Target, a GFA family protein from Alphaproteobacteria: MNQSEQVYAPKNQSEQVSGGCFCGSVRYEARAYIRDAYYCHCRTCQKSSGAPAGIGIFVEPGSLRFTKGEPQFFQTSPFAERGFCRDCGSRLMWKHIGTQHPEYTNLDVGCLDHPERVVPTSHQCVESQLPWYQFDDGLPRLRSEEIPELVALWDSASKTK

Starting minibinder: GLAAAEGVDPRDFDIYMRARGRLTEEKPAGFDLADLSPAERAVVERVKPRIARRLKELQDQYI

Predicted structure:
């Protein structure tokens, strides 16, 4: 087992959350690591959400349940797809395609019922951070190549040996 | 894989990937070269910019 397979190790306990889209057609419940949230400044997050960054929390594997409706998914990279409400467009989640990484399911914080409970702990993919969207929060700032889980996902998806 | 695409020796790529793992156990995320041996630091410094270039190329194909 190489170190690229030892990717996410949450530092805090998961907590019960609920959320859903703007129009109410999609609702969910899960256990999620709301005190280990991250900002993602990558261009994919910007383009897929229409916001300056994405803000996500990891979900405890097996805990996510849709209590009303289900999201529609759009593939945004070779290894991931994003879920959104087909009726209102709210972006709800990110997940890994396939079965290799069940721990790679994330909820977008803006759709939580209580987003104020979230504690961000890092800024990721900062090479694409917008110059007018800056923070004085002292959090760790990571470029995409400095995130081993992301590098491993792209390495596995690369077609060149 | 990324190493092959950028002409990176697979053993150097493995050092790069392991250096990141060693740095994260009790420290902030990201690269901290202060805890690496001189040889490991040299490898990371050679490999990191090549991986950054390739990641940008791959990500740009999807936006």
């Amino acid at each position: 087992m190489n170190q690229s397979e030892q990717v996410y190790a949450p530092k805090n306990q998961s907590e019960q959350v609920s959320g859903g889209c703007f129009c109410g057609s999609v609702r969910y419940e899960a256990r999620a690591y709301i005190r280990d949230a991250y900002y993602c400044h990558c261009r994919t997050c910007q383009k897929s959400s229409g916001a300056p960054a994405g803000i996500g929390i990891f979900v405890e594997p097996g805990s996510l349940r849709f209590t009303k409706g289900e999201p529609q998914f759009f593939q945004t990279s070779p290894f991931a797809e994003r879920g959104f409400c087909r009726d209102c467009g709210s972006r709800l989640m990110w997940k890994h395609i396939g079965t290799q990484h069940p721990e790679y399911t994330n909820l977008d914080v803006g759709c939580l019922d209580h987003p104020e409970r979230v504690v961000p702990t890092s800024h990721q993919c900062v090479e694409s951070q917008l110059p007018w969207y800056q923070f004085d929060d002292g959090l760790p700032r990571l470029r995409s190549e400095e995130i081993p889980e992301l590098v491993a996902l792209w390495d596995s998806a690369s077609k060149t040996k | 894989g990324l190493a092959a695409a950028e002409g990176v020796d697979p053993r150097d790529f493995d050092i790069y990937m392991r250096a990141r793992g060693r740095l994260t156990e009790e420290k902030p995320a990201g690269f901290d070269l202060a805890d690496l041996s001189p040889a490991e630091r040299a490898v990371v410094e050679r490999v990191k910019p090549r991986i950054a270039r390739r990641l940008k190329e791959l990500q740009d194909q999807y936006i």

All structures and outcomes here came from a prediction model, and real binding may differ.

## Step 1: Leu2, Thr24 and Phe31

The binder received isoleucine in place of Leu2, asparagine in place of Thr24 and glutamate in place of Phe31. Together they were computed to be unfavorable, and the binder could not be placed reliably. Leu2 had rested on target Trp154 and Asp155, Phe31 had lain against Glu146, and Thr24 had only grazed Lys11. A new carboxylate may have repelled Glu146, but no edit was tested alone.

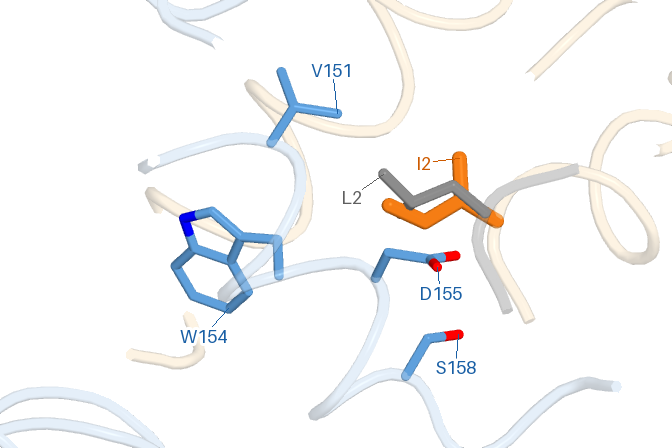
Isoleucine in place of Leu2, overlaid on the parent's pose near Trp154 and Asp155, with the old side chain gray, the new one orange and target residues blue. Here and below, any dashes link polar atoms that lie close in one sampled model; only those that persist from model to model count as bonds in the text.

## Step 2: Ala52

Histidine in place of Ala52 gave a predicted loss. The alanine, in the binder's third helix, had sat against target Glu145. The variant had no dependable pose, perhaps because the ring needed more room than a methyl group.

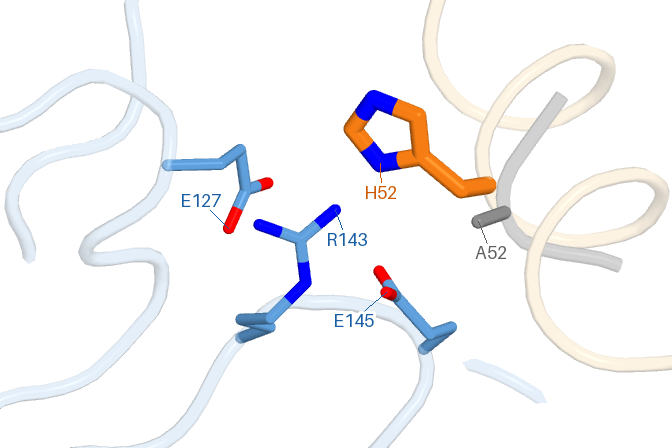
Histidine in place of Ala52, with target Arg143 and Glu145.

## Step 3: Met17, Glu25 and Leu55

With alanine in place of Met17, leucine in place of Glu25 and alanine in place of Leu55, the design was a poorer predicted binder. Met17 had covered target Val151 and Ala152, and Leu55 had met Ser144, Glu145 and Trp154, while Glu25 hardly reached the target. Trimming two large nonpolar side chains plausibly explained why the pose became uncertain.

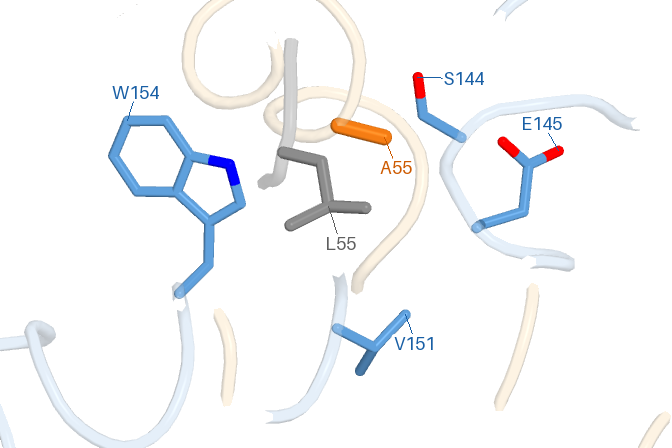
Alanine in place of Leu55, overlaid on the parent's pose by target Ser144, Glu145, Val151 and Trp154.

## Step 4: Ala52

Arginine in place of Ala52 was computed to be unfavorable. Its charge could in principle have paired with target Glu145, the alanine's neighbor, yet no reliable complex emerged. As with histidine, bulk may have been the obstacle.

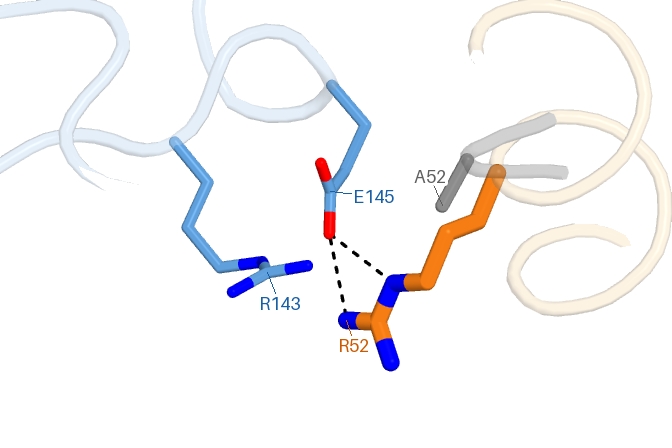
Arginine in place of Ala52, near target Arg143 and Glu145.

## Step 5: Tyr16

Histidine in place of Tyr16, in the second helix, brought a predicted loss and left the binder's placement unresolved. The tyrosine had hydrogen-bonded to the backbone of target Glu145, which the shorter histidine probably could not reach.

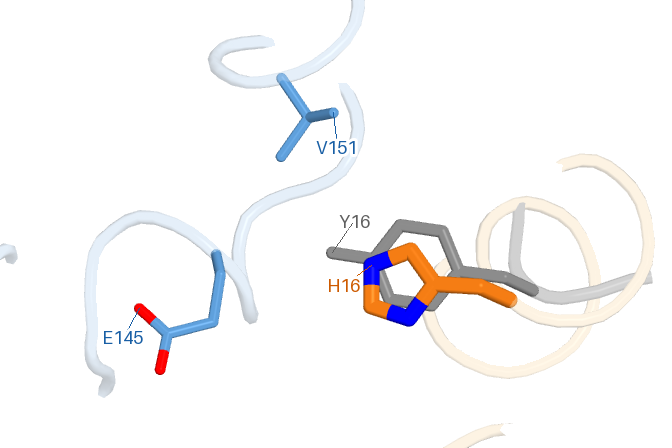
Histidine in place of Tyr16, beside target Glu145 and Val151.

## Step 6: Phe13

Tryptophan in place of Phe13 left predicted binding about the same. The phenylalanine had pressed against target Val151 and Asp155 from the second helix, whereas the larger ring only brushed them. The parent sequence kept phenylalanine.

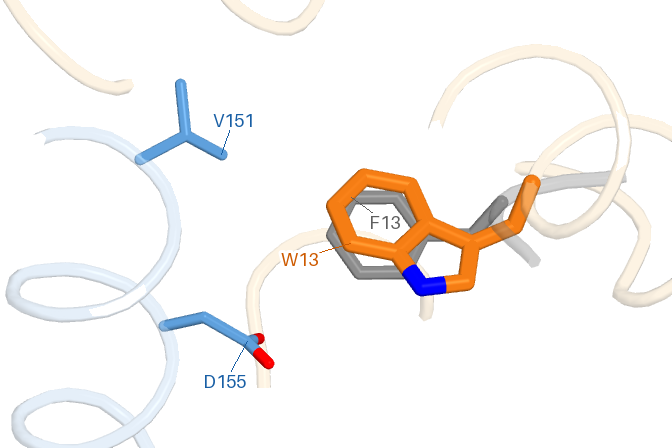
Tryptophan in place of Phe13, with target Val151 and Asp155.

## Step 7: Gly1

Asparagine in place of Gly1 was computed to be neutral and was not retained. The N-terminal glycine had skimmed target Asp155 and Ser158. Asparagine leaned on Lys159, a peripheral contact that apparently added little.

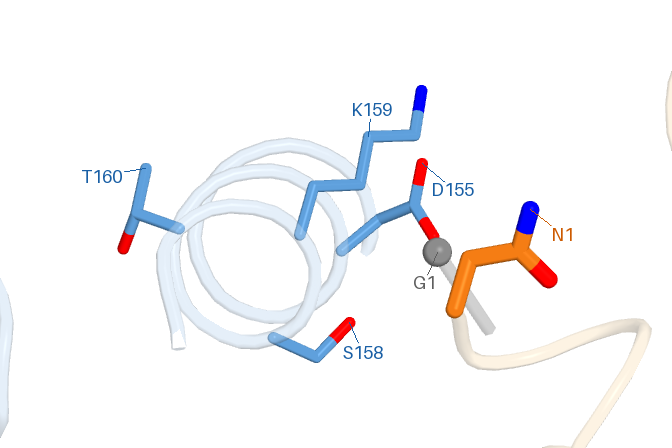
Asparagine in place of Gly1, near target Asp155, Ser158 and Lys159.

## Step 8: Ala52

Asparagine in place of Ala52 made a poorer predicted binder, again without a trustworthy pose. Three larger, more polar residues had now fared similarly, suggesting that the spot against target Glu145 suited a very small side chain.

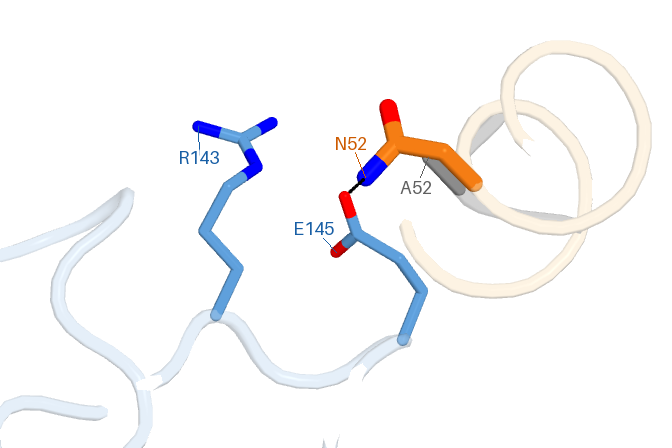
Asparagine in place of Ala52, by target Arg143 and Glu145.

## Step 9: Phe31

Tyrosine in place of Phe31 produced a predicted gain and entered the parent sequence. In the loop between the second and third helices, phenylalanine had touched target Glu146, but tyrosine made no consistent contact with the target. The contacts did not explain the gain.

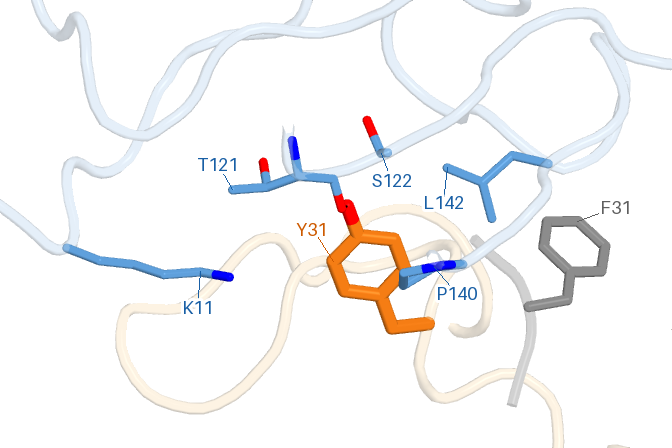
Tyrosine in place of Phe31, with the earlier binder overlaid on the new pose near target Lys11, Pro140 and Leu142.

## Step 10: Leu55

Serine in place of Leu55 caused a large predicted loss, with no credible pose. From the third helix, leucine had spanned target Ser144, Glu145 and Trp154. A small hydroxyl side chain presumably left the tryptophan ring uncovered, consistent with step 3, where alanine occupied this position.

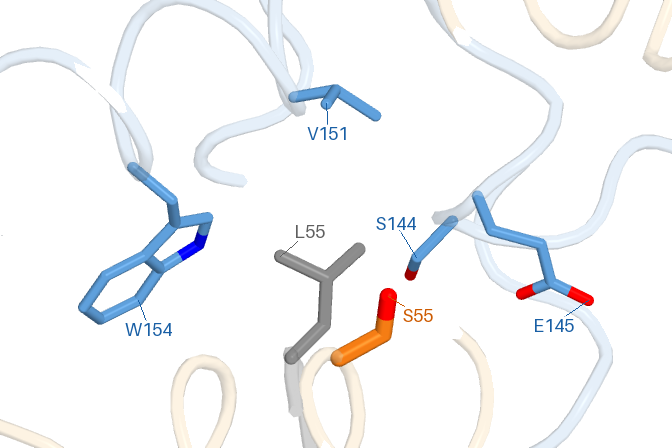
Serine in place of Leu55, overlaid on the parent's pose by target Ser144, Glu145 and Trp154.

## Step 11: Met17, Tyr31 and Ile51

Glutamine in place of Met17, lysine in place of Tyr31 and tyrosine in place of Ile51 were together computed to be strongly unfavorable. No clear pose remained. Met17 had lain on target Val151 and Ala152, Ile51 had lightly touched Glu145 and Val151, and Tyr31 had lacked a stable partner. A polar amide on a nonpolar patch or a crowding ring at position 51 could each have contributed.

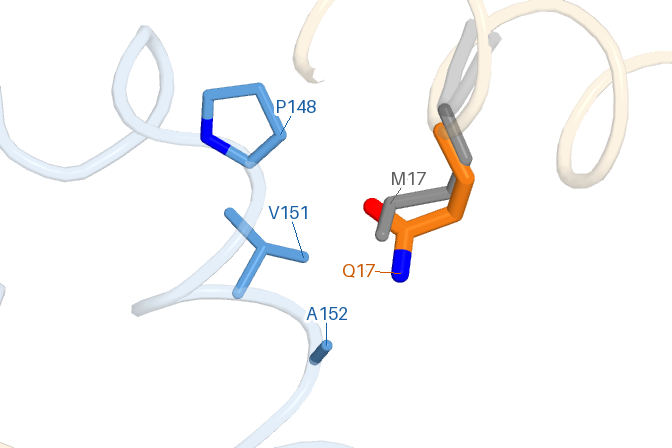
Glutamine in place of Met17, overlaid on the parent's pose at target Pro148, Val151 and Ala152.

## Step 12: Ile63

Glutamine in place of the C-terminal Ile63 gave a better predicted binder, which became the parent sequence. Isoleucine had rested on target Arg43 and Lys47, while glutamine only grazed Arg43. The binder shifted, bringing its Met17 onto target Pro148 and its Arg20 onto Glu146, although its Lys48 also neared the like-charged Arg143. A polar end may have let the second helix settle better.

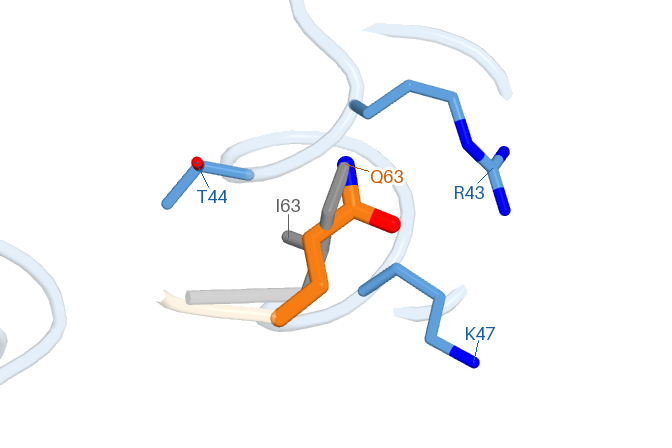
Glutamine in place of Ile63, with target Arg43, Thr44 and Lys47.

## Step 13: Arg22

Tyrosine in place of Arg22 led to a large predicted loss. Neither residue had a lasting target contact, but the pose moved, separating binder Phe13 from target Val151 and binder Met17 from Pro148. The effect seemed indirect, through the seating of the second helix.

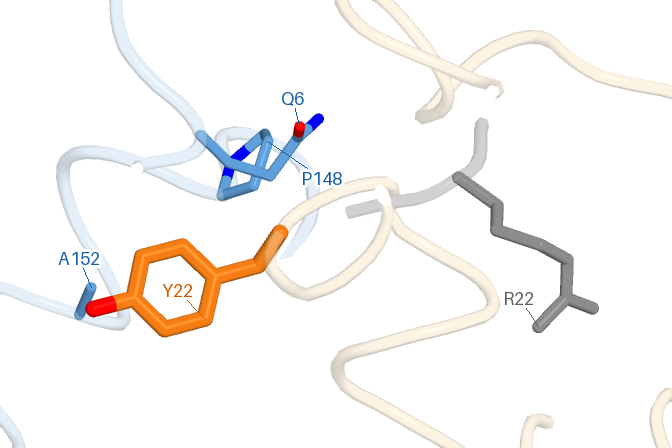
Tyrosine in place of Arg22, with the earlier binder overlaid on the new pose near target Gln6, Pro148 and Ala152.

## Step 14: Leu2

Isoleucine in place of Leu2, this time alone, was computed to be favorable and was kept. It preserved the packing and backbone hydrogen bond at target Asp155 and reached Trp154, which leucine no longer did in this parent. Binder Leu58 also met target Ser158, and binder Tyr62 packed against Thr76 and hydrogen-bonded to Gln75. The loss in step 1 therefore probably came from the other edits, though the parent sequence had since changed.

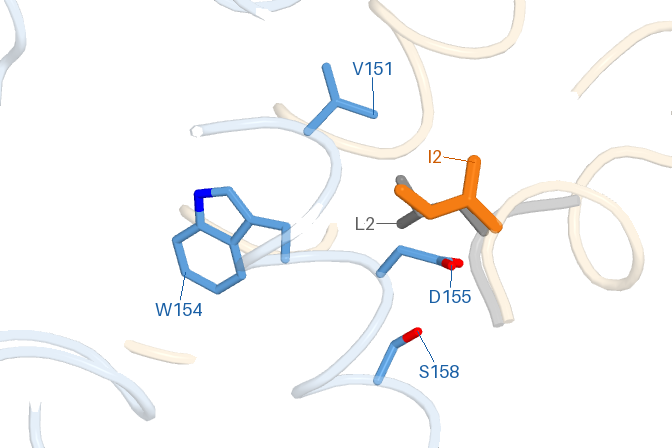
Isoleucine in place of Leu2, beside target Trp154, Asp155 and Ser158.

## Step 15: Arg20, Glu25 and Ile51

Methionine in place of Arg20, glutamine in place of Glu25 and valine in place of Ile51 yielded a predicted gain, and all were carried forward. Methionine retained arginine's contact with target Glu146 but not Pro148. Valine lay on Glu145 and Val151 as isoleucine had, and position 25 still had no regular partner. Binder Tyr31 now packed against and hydrogen-bonded to target Glu146, while binder Ile2 left Trp154. The new bond may have helped, but no single edit could be credited.

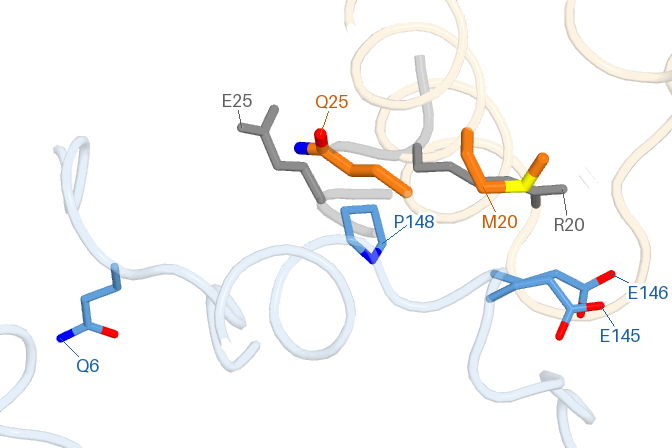
Methionine in place of Arg20 and glutamine in place of Glu25, with target Gln6, Glu146 and Pro148.

## Step 16: Ile2

Arginine in place of Ile2 made the design a poorer predicted binder. Isoleucine's packing and backbone hydrogen bond at target Asp155 gave way to glancing contact with Asp155 and Lys159. Binder Ala4 and Ala5 formed backbone hydrogen bonds to Asp155 instead, apparently without making up for the lost nonpolar side chain.

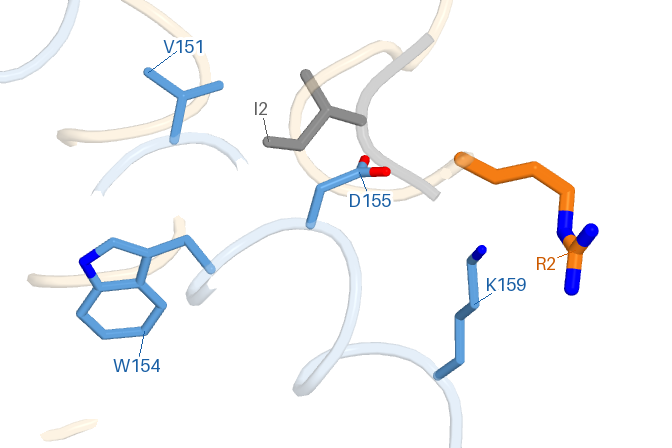
Arginine in place of Ile2, near target Trp154, Asp155 and Lys159.

## Step 17: Thr24, Gln25 and Ala34

Valine in place of Thr24, serine in place of Gln25 and aspartate in place of Ala34 were computed to be favorable as a set and joined the parent sequence. Threonine had only skimmed target Leu142, Glu146 and Pro148, whereas the similarly shaped but nonpolar valine nestled against Val7 and Leu142. Serine added a hydrogen bond to the backbone of target Ser4, and loop position 34 stayed free of steady contact. The second helix thus engaged the target's N-terminal segment, a likely source of the shared gain.

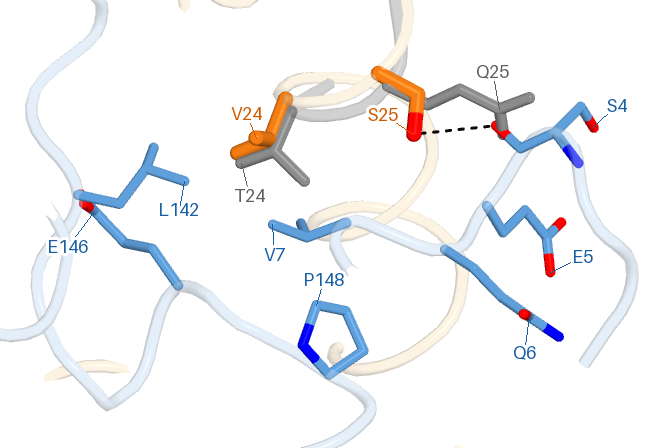
Valine in place of Thr24 and serine in place of Gln25, with target Ser4, Val7 and Leu142.

## Step 18: Gly1

Glutamate in place of Gly1 was computed to be strongly unfavorable. Where glycine had barely met the target, glutamate made a backbone hydrogen bond to Asp155 and packed against it, Lys159 and Thr160. However, binder Ser25 lost its bond to target Ser4, and binder Pro28 left Pro140. Since uncharged asparagine had been tolerated in an earlier parent, the negative charge beside Asp155 may have unsettled the pose.

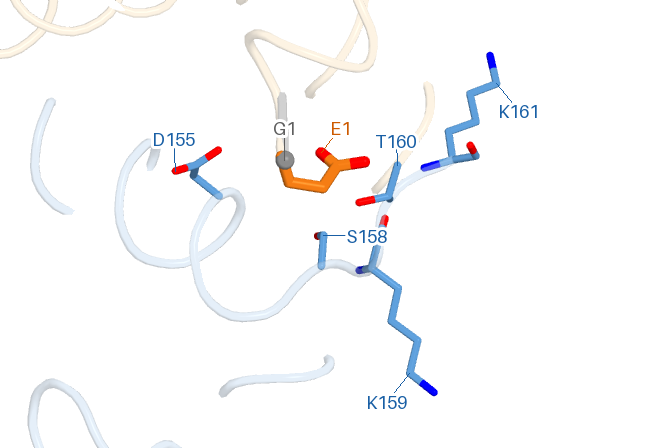
Glutamate in place of Gly1, by target Asp155, Lys159 and Thr160.

## The final design

The best design came from step 17. It was a far better predicted binder than the starting sequence, with a confidently modelled interface, and carried Ile2, Met20, Val24, Ser25, Tyr31, Asp34, Val51 and Gln63.

Final sequence: GIAAAEGVDPRDFDIYMRAMGRLVSEKPAGYDLDDLSPAERAVVERVKPRVARRLKELQDQYQ

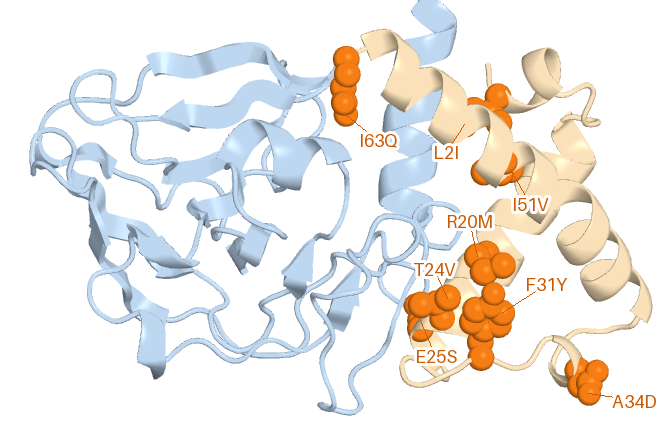
The final complex, with the target pale blue, the binder pale orange and side chains that differ from the start as orange spheres.

## What the target wants

The predictions favored nonpolar cover over target Pro148, Val151, Ala152 and Trp154, supplied by binder Phe13, Met17, Val51, Leu55, Leu58 and Tyr62. Leu55 had the most direct support. Around target Glu145 and Glu146, they favored Tyr16 for its hydrogen bond to the target backbone, a small alanine at 52 and tyrosine at 31, while binder Lys48 supplied salt bridges to both glutamates.

At the edges, the preferred residues were isoleucine at 2 against target Asp155 and a polar glutamine at 63. Valine at 24 and serine at 25, tested only as part of a set, reached the target's N-terminal segment.

The predictions argued against enlarging Ala52, shortening Tyr16, shrinking Leu55, or using glutamate at 1, arginine at 2 or tyrosine at 22. Sets that replaced Met17 or put a charge at 31 also lost ground, though those edits were never isolated.